# Replacements at the Interface Between a Minibinder and a MarR Family Regulator

The target is a MarR family transcriptional regulator from Actinomycetes.

Target sequence: MVASGTRSADAEVLIDDFASVLGRTMGWPPMAGRTAGVLMLAEGAMSAQQLQADVGASAGSMSEITRLLITNGVVQRVKAPGARHFVYEWRADAWVGCLEHQLRQTRDLRDLAHRTEANGAALPETQRRRLHDMAGYYDFMVARLTALLEEYRAGL

Starting minibinder sequence: QDDDDDDDDADADDDDEDEIIAEIRSLFRRFIRLFERTEGPQQRRQARAFLRFFEALFDAARSSDSSEFRRMLLQHLQQILWFFLFFFEASQ

Structures and outcomes alike are computed, not measured: whether a replacement raises, lowers or preserves binding is a computational judgment.

## Helix 3 beside Tyr137 and Trp95

The first variant combines M72A and F87Y, both on binder helix 3. Met72 packs on the target's Tyr137, and Phe87 sits against the target's Met40, Trp90 and Trp95. Scoring of the pair against the target places it below the current lead, the starting design, which therefore stays in place. In the predicted complex, Ala72 still meets Tyr137, but Tyr87 keeps only Trp95. Binder Arg45 gains a hydrogen bond to the backbone of target Gly155. The hydroxyl of Tyr87 may suit this hydrophobic site poorly, although the shorter Ala72 could also contribute.

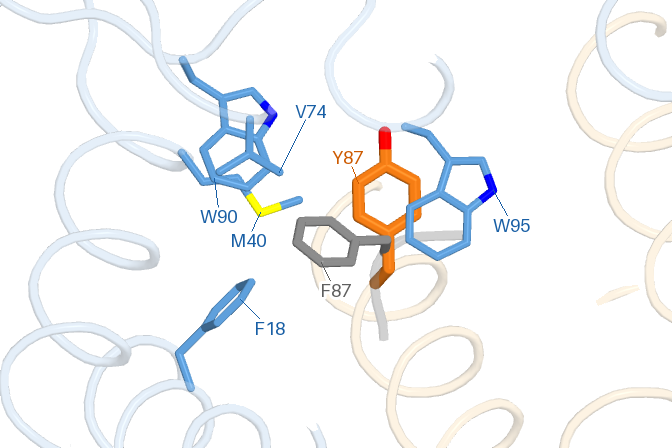
F87Y with target residues Phe18, Met40, Val74, Trp90 and Trp95; the old side chain is gray, the new one orange and the target's residues blue. Here and below, any dashes link polar atoms that lie close in one sampled model; the text counts only contacts that most of the models share.

## Helix 2 along Arg144, Leu148 and Glu151

The next variant carries A49G and F50K on binder helix 2. Ala49 packs on the target's Glu151, while Phe50 only grazes the target's Leu148. Relative to the current lead, the pair seems to disfavor complex formation strongly, by prediction. The model settles on no trustworthy placement, so there are no new contacts to read. Lysine would bring a charge close to hydrophobic Leu148, which may be part of the problem; the share due to A49G is unknown. The lead is unchanged.

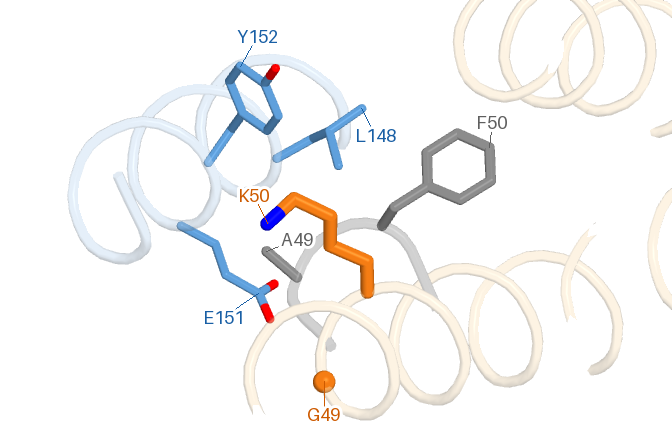
A49G and F50K with target residues Leu148, Glu151 and Tyr152.

F53Q and F83W come together next. Phe53, on helix 2, packs on the target's Arg144, Leu145 and Leu148; Phe83, on helix 3, packs on the target's Met26 and Cys98. When the pair is modeled, the predicted complex is severely destabilized, and the lead stays as it was. Again no dependable pose emerges. Polar Gln53 probably gives up hydrophobic contact with the two leucines, but the variant does not separate this from the effect of the larger Trp83.

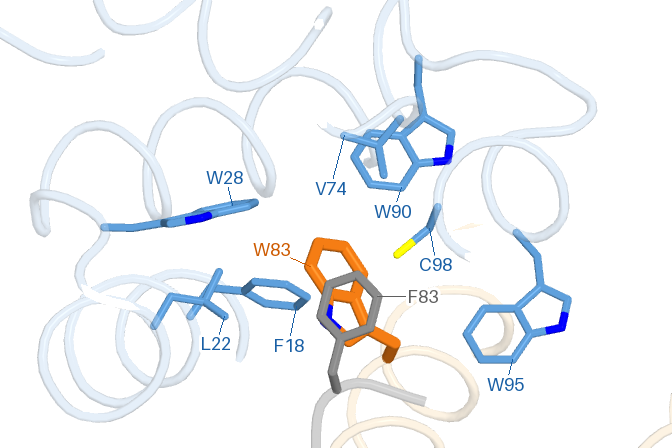
F83W with target residues Phe18, Leu22, Trp28, Val74, Trp90, Trp95 and Cys98.

Position 53 changes again in F53P, this time alongside H76L. Phe53 has the same three target neighbors, and His76, on helix 3, packs on the target's Tyr137 and hydrogen-bonds to it. What follows for predicted binding is severe impairment, so neither replacement is kept. The binder cannot be placed reliably. Proline disrupts helices, a plausible cause here, though H76L also removes a polar partner for Tyr137.

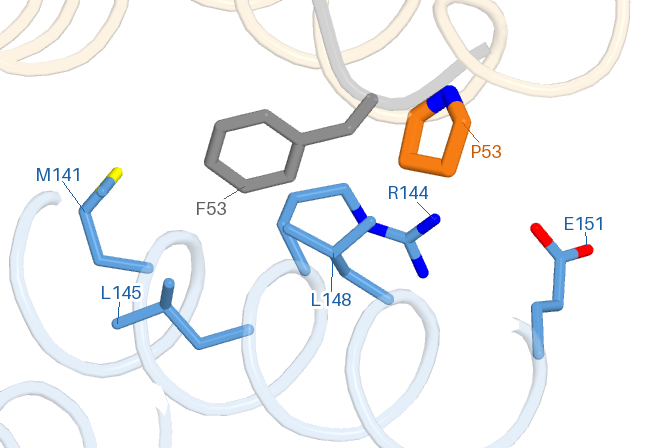
F53P, laid onto the earlier design's pose, with target residues Met141, Arg144, Leu145, Leu148 and Glu151.

A49D and R52Q then alter two neighbors of the target's Glu151: Ala49 packs on it, and Arg52 forms a salt bridge with it. In terms of predicted binding, the pair is a large step backward from the current lead, which remains. No convincing interface is recovered. Charge offers a likely reason: Asp49 adds a second negative group near Glu151, while Gln52 removes the positive one.

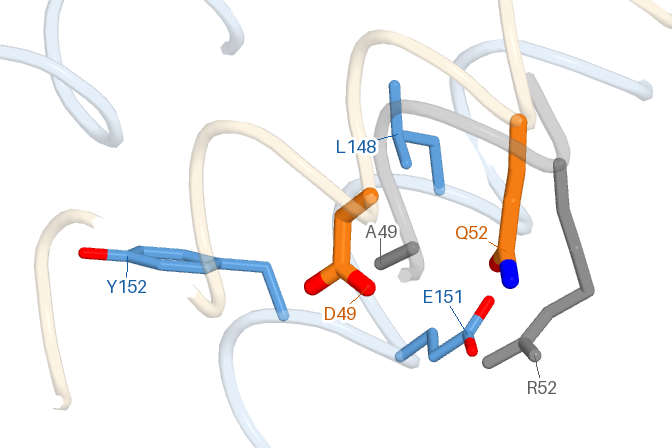
A49D and R52Q with target residues Leu148, Glu151 and Tyr152.

## Helix 3 around Met40, Trp90 and Trp95

F87M and F88N sit side by side on helix 3. Phe87 packs on the target's Met40, Trp90 and Trp95, whereas Phe88 has no steady target contact. Modeling suggests that the binder retains its affinity with both replacements, and the lead is not replaced. Met87 keeps Trp90 and Trp95 but not Met40; binder Phe86 also leaves Met40 and meets target Asp17. Methionine is hydrophobic too, which may explain the tolerance, and Asn88 still touches nothing steadily.

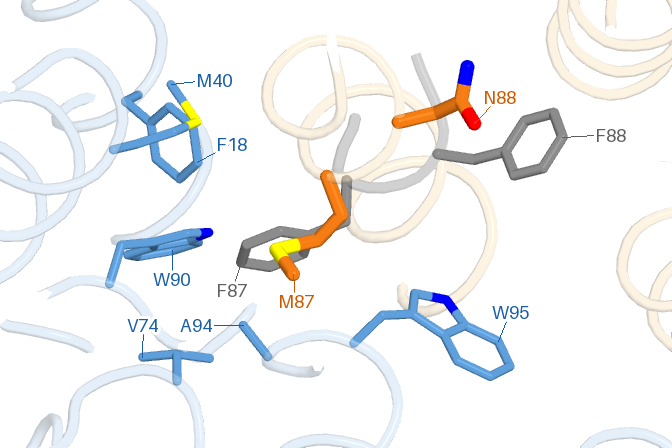
F87M and F88N with target residues Phe18, Met40, Val74, Trp90, Ala94 and Trp95.

F87M returns, now with A60E on helix 2, where Ala60 packs on the target's Phe140. Scoring of this pair against the target places it about level with the current lead, again a prediction, and the lead stands. Met87 holds all three of Phe87's target contacts, and Glu60 still packs on Phe140. Binder Phe50 gains target Leu99, while Phe86 again exchanges Met40 for Asp17. The preserved contacts are consistent with little net change.

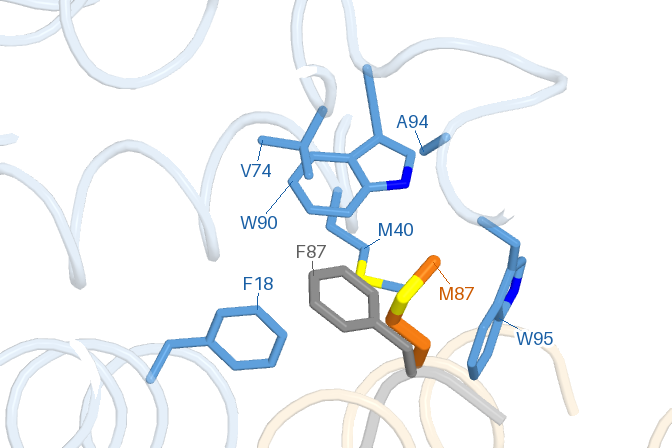
F87M with target residues Phe18, Met40, Val74, Trp90, Ala94 and Trp95.

## Charged positions near Arg24 and Arg144

A56E and W82E place acids on helix 2 and helix 3. Ala56 barely reaches the target's Phe140 and Arg144; Trp82 packs on the target's Val21 and Thr25. Relative to the current lead, the pair seems to favor complex formation, by prediction, and both replacements are carried forward. Glu56 now packs on Arg144 and forms a salt bridge with it, while Glu82 forms one with Arg24. Elsewhere, Arg45 hydrogen-bonds to the backbone of Gly155, Phe86 swaps Met40 for Asp17, and Ala90 loses Met40. Opposite charges probably help, but the two contributions cannot be separated.

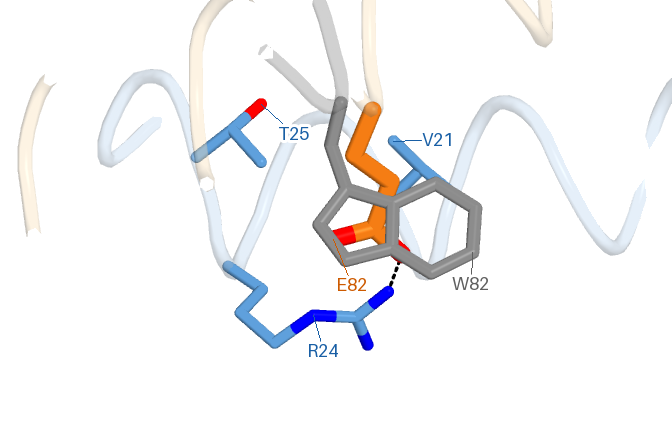
W82E with target residues Val21, Arg24 and Thr25.

On this new lead, L57F is paired with E82W. Leu57, on helix 2, packs on the target's Phe140, Met141 and Arg144, and Glu82 holds its salt bridge with Arg24. When the pair is modeled, the predicted complex is heavily destabilized, and the lead is retained. The pose is too uncertain to interpret. E82W removes the charge that pairs with Arg24, a likely cost, while the larger Phe57 may add its own.

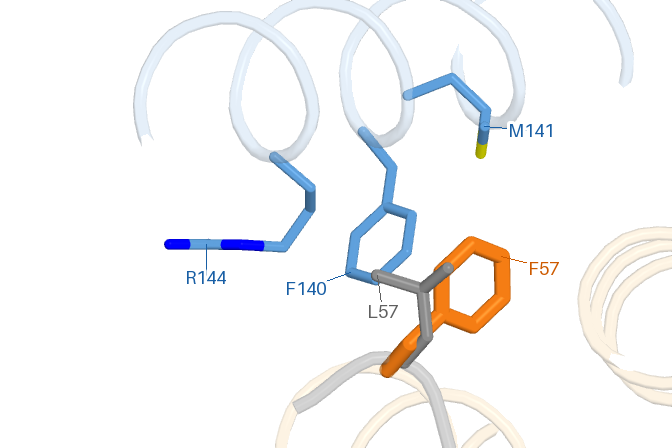
L57F with target residues Phe140, Met141 and Arg144.

## The helix 3 segment facing Trp95 and Tyr152

F83V and F84H change adjacent helix 3 positions. In the current lead, Phe83 packs on the target's Leu22 and Phe84 on its Trp95. What follows for binding is a predicted enhancement, and both replacements join the lead. Val83 now packs on Thr25 and Trp95; His84 packs on Trp95 and Tyr152 and hydrogen-bonds to both. Ala49 also gains Tyr152, and Met72 gains a backbone hydrogen bond to Tyr137, whereas Gln42 loses Leu156 and Phe50 loses Trp95 and Leu148. The polar contacts of His84 may drive the gain, although F83V is not tested apart.

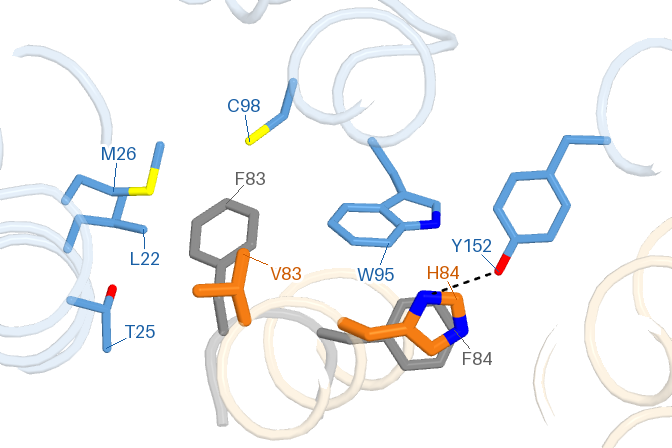
F83V and F84H with target residues Leu22, Thr25, Met26, Trp95, Cys98 and Tyr152.

## The helix 2 and helix 3 faces near Phe140 and Tyr137

L57Q is combined with F69V. Leu57 packs on the target's Phe140, Met141 and Arg144, and Phe69, on helix 3, on its Tyr137 and Phe140. In terms of predicted binding, this is a large step backward from the current lead, which is unchanged. No reliable complex forms in the model. Both replacements reduce hydrophobic surface, by polarity at 57 and by size at 69, which may weaken this region.

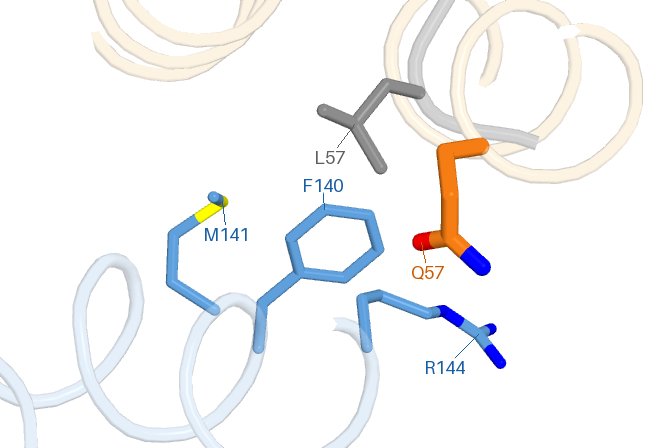
L57Q with target residues Phe140, Met141 and Arg144.

L73Y is made alone. Leu73, on helix 3, packs on the target's Tyr137 and Phe140. Modeling suggests that the binder gains affinity for the target, and Tyr73 is carried forward. It keeps Tyr137 but not Phe140. Around it, Gln46 gains a hydrogen bond to Trp95, Phe50 regains Leu148, and Glu68 forms a salt bridge with Arg130; Ala49 loses Tyr152, Glu56 its packing on Arg144, and Phe69 Tyr137. An aromatic ring probably suits Tyr137, and here the gain belongs to a single replacement.

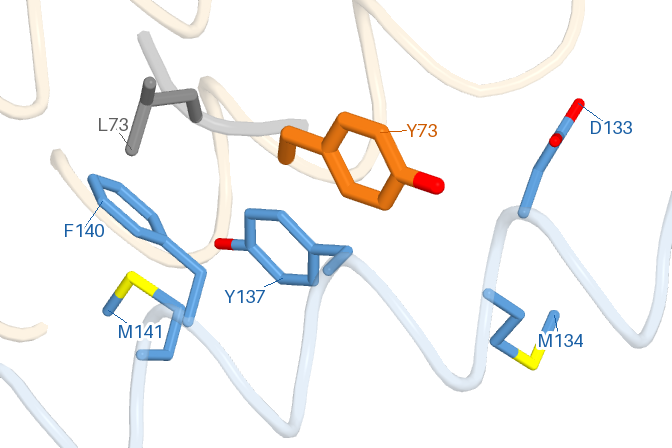
L73Y with target residues Asp133, Met134, Tyr137, Phe140 and Met141.

Y73A follows, together with Q42R on helix 2. Tyr73 packs on the target's Tyr137, and Gln42 lightly touches Tyr152, Gly155 and Leu156. Scoring of the pair against the target places it below the current lead, so the prediction leaves Tyr73 and Gln42 in place. Ala73 still meets Tyr137, joined by Phe69, Met72 and His76, and Arg42 packs on Leu156. However, Gln46 loses its hydrogen bond to Trp95 and its backbone hydrogen bond to Tyr152, and Leu57 loses Arg144. Alanine's lack of a ring may matter, but Q42R could share the effect.

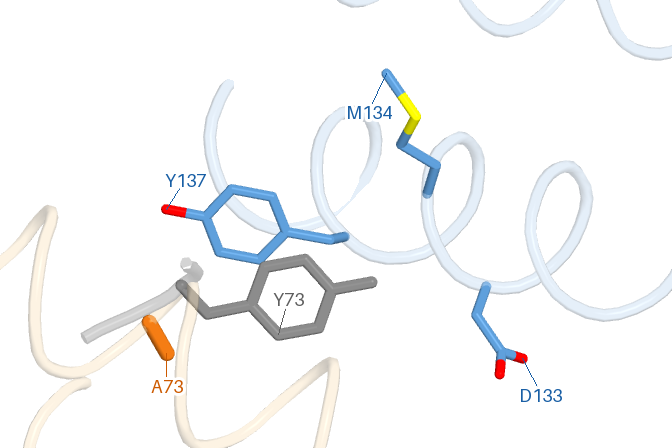
Y73A with target residues Asp133, Met134 and Tyr137.

## Helix 3 position 84 and its neighbors

H84Y and S91M are introduced together. His84 packs on the target's Trp95, Leu99 and Tyr152 and hydrogen-bonds to Tyr152; Ser91 packs on Trp95. Relative to the current lead, the pair seems to disfavor complex formation, by prediction, and is not kept. Tyr84 retains only Trp95, and Met91 barely reaches Trp90. Gln46 loses its hydrogen bonds to Trp95 and to the backbone of Tyr152, while Phe50 exchanges Leu148 for Trp95. The lost polar contacts are a plausible cause.

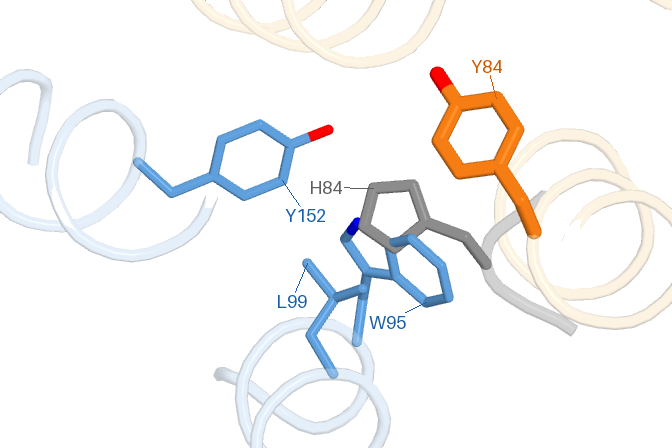
H84Y with target residues Trp95, Leu99 and Tyr152.

H84Y is then made alone, starting from the same His84 contacts. When it is modeled, the predicted complex is destabilized, and His84 stays in the lead. Tyr84 again packs only on Trp95. Gln46 suffers the same losses and Phe50 the same exchange, although Gln42 gains a hydrogen bond to the backbone of Gly155 and Ala49 gains Tyr152. The replacement is therefore unfavorable by itself, probably because the hydrogen bond to Tyr152 disappears.

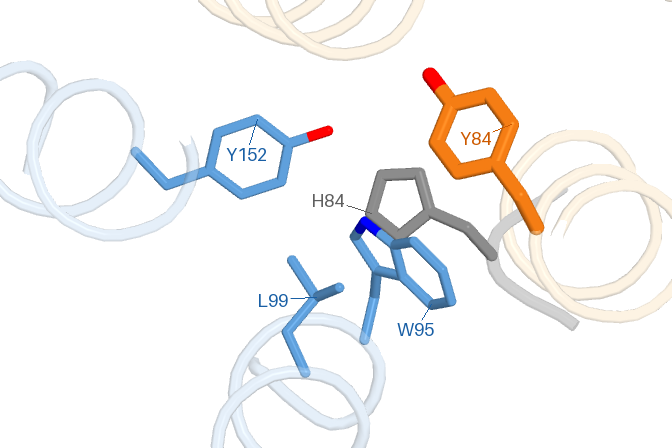
H84Y, as a single replacement, with target residues Trp95, Leu99 and Tyr152.

## The overall best design

The best design is the lead carrying A56E, L73Y, W82E, F83V and F84H. It is predicted to bind far better than the starting design.

Final minibinder sequence: QDDDDDDDDADADDDDEDEIIAEIRSLFRRFIRLFERTEGPQQRRQARAFLRFFEELFDAARSSDSSEFRRMYLQHLQQILEVHLFFFEASQ

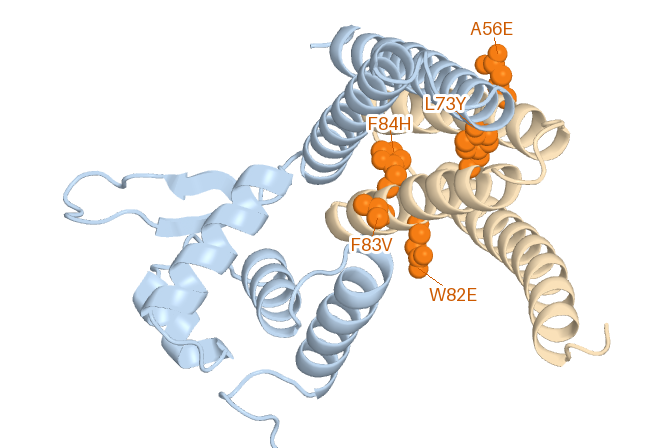
The whole final complex, with the target pale blue, the binder pale orange and the side chains that differ from the start shown as orange spheres.

## What this target wants from a binder

The predictions favor a hydrophobic core on helix 2, with Phe53 and Leu57 against Phe140, Met141, Arg144, Leu145 and Leu148. Gln or Pro at 53, and Phe or Gln at 57, all accompany large predicted losses, though always with a second replacement. Around this core, charges should complement the target: Arg52 for Glu151, Glu56 for Arg144 and Glu82 for Arg24. Position 49 is best left as alanine, since variants with Gly or Asp there fare far worse, again in pairs.

On helix 3, Tyr73 suits Tyr137, and His84 suits Trp95 and Tyr152 better than tyrosine does. Val83 belongs to a favorable pair, so its own value is unsettled. Position 87 wants a hydrophobic side chain, with Phe and Met about equal; Tyr appears only in a weaker pair. Positions 60 and 88 look tolerant. The main things to avoid are polar replacements in the helix 2 core, proline within that helix, and charges that match those of the target nearby.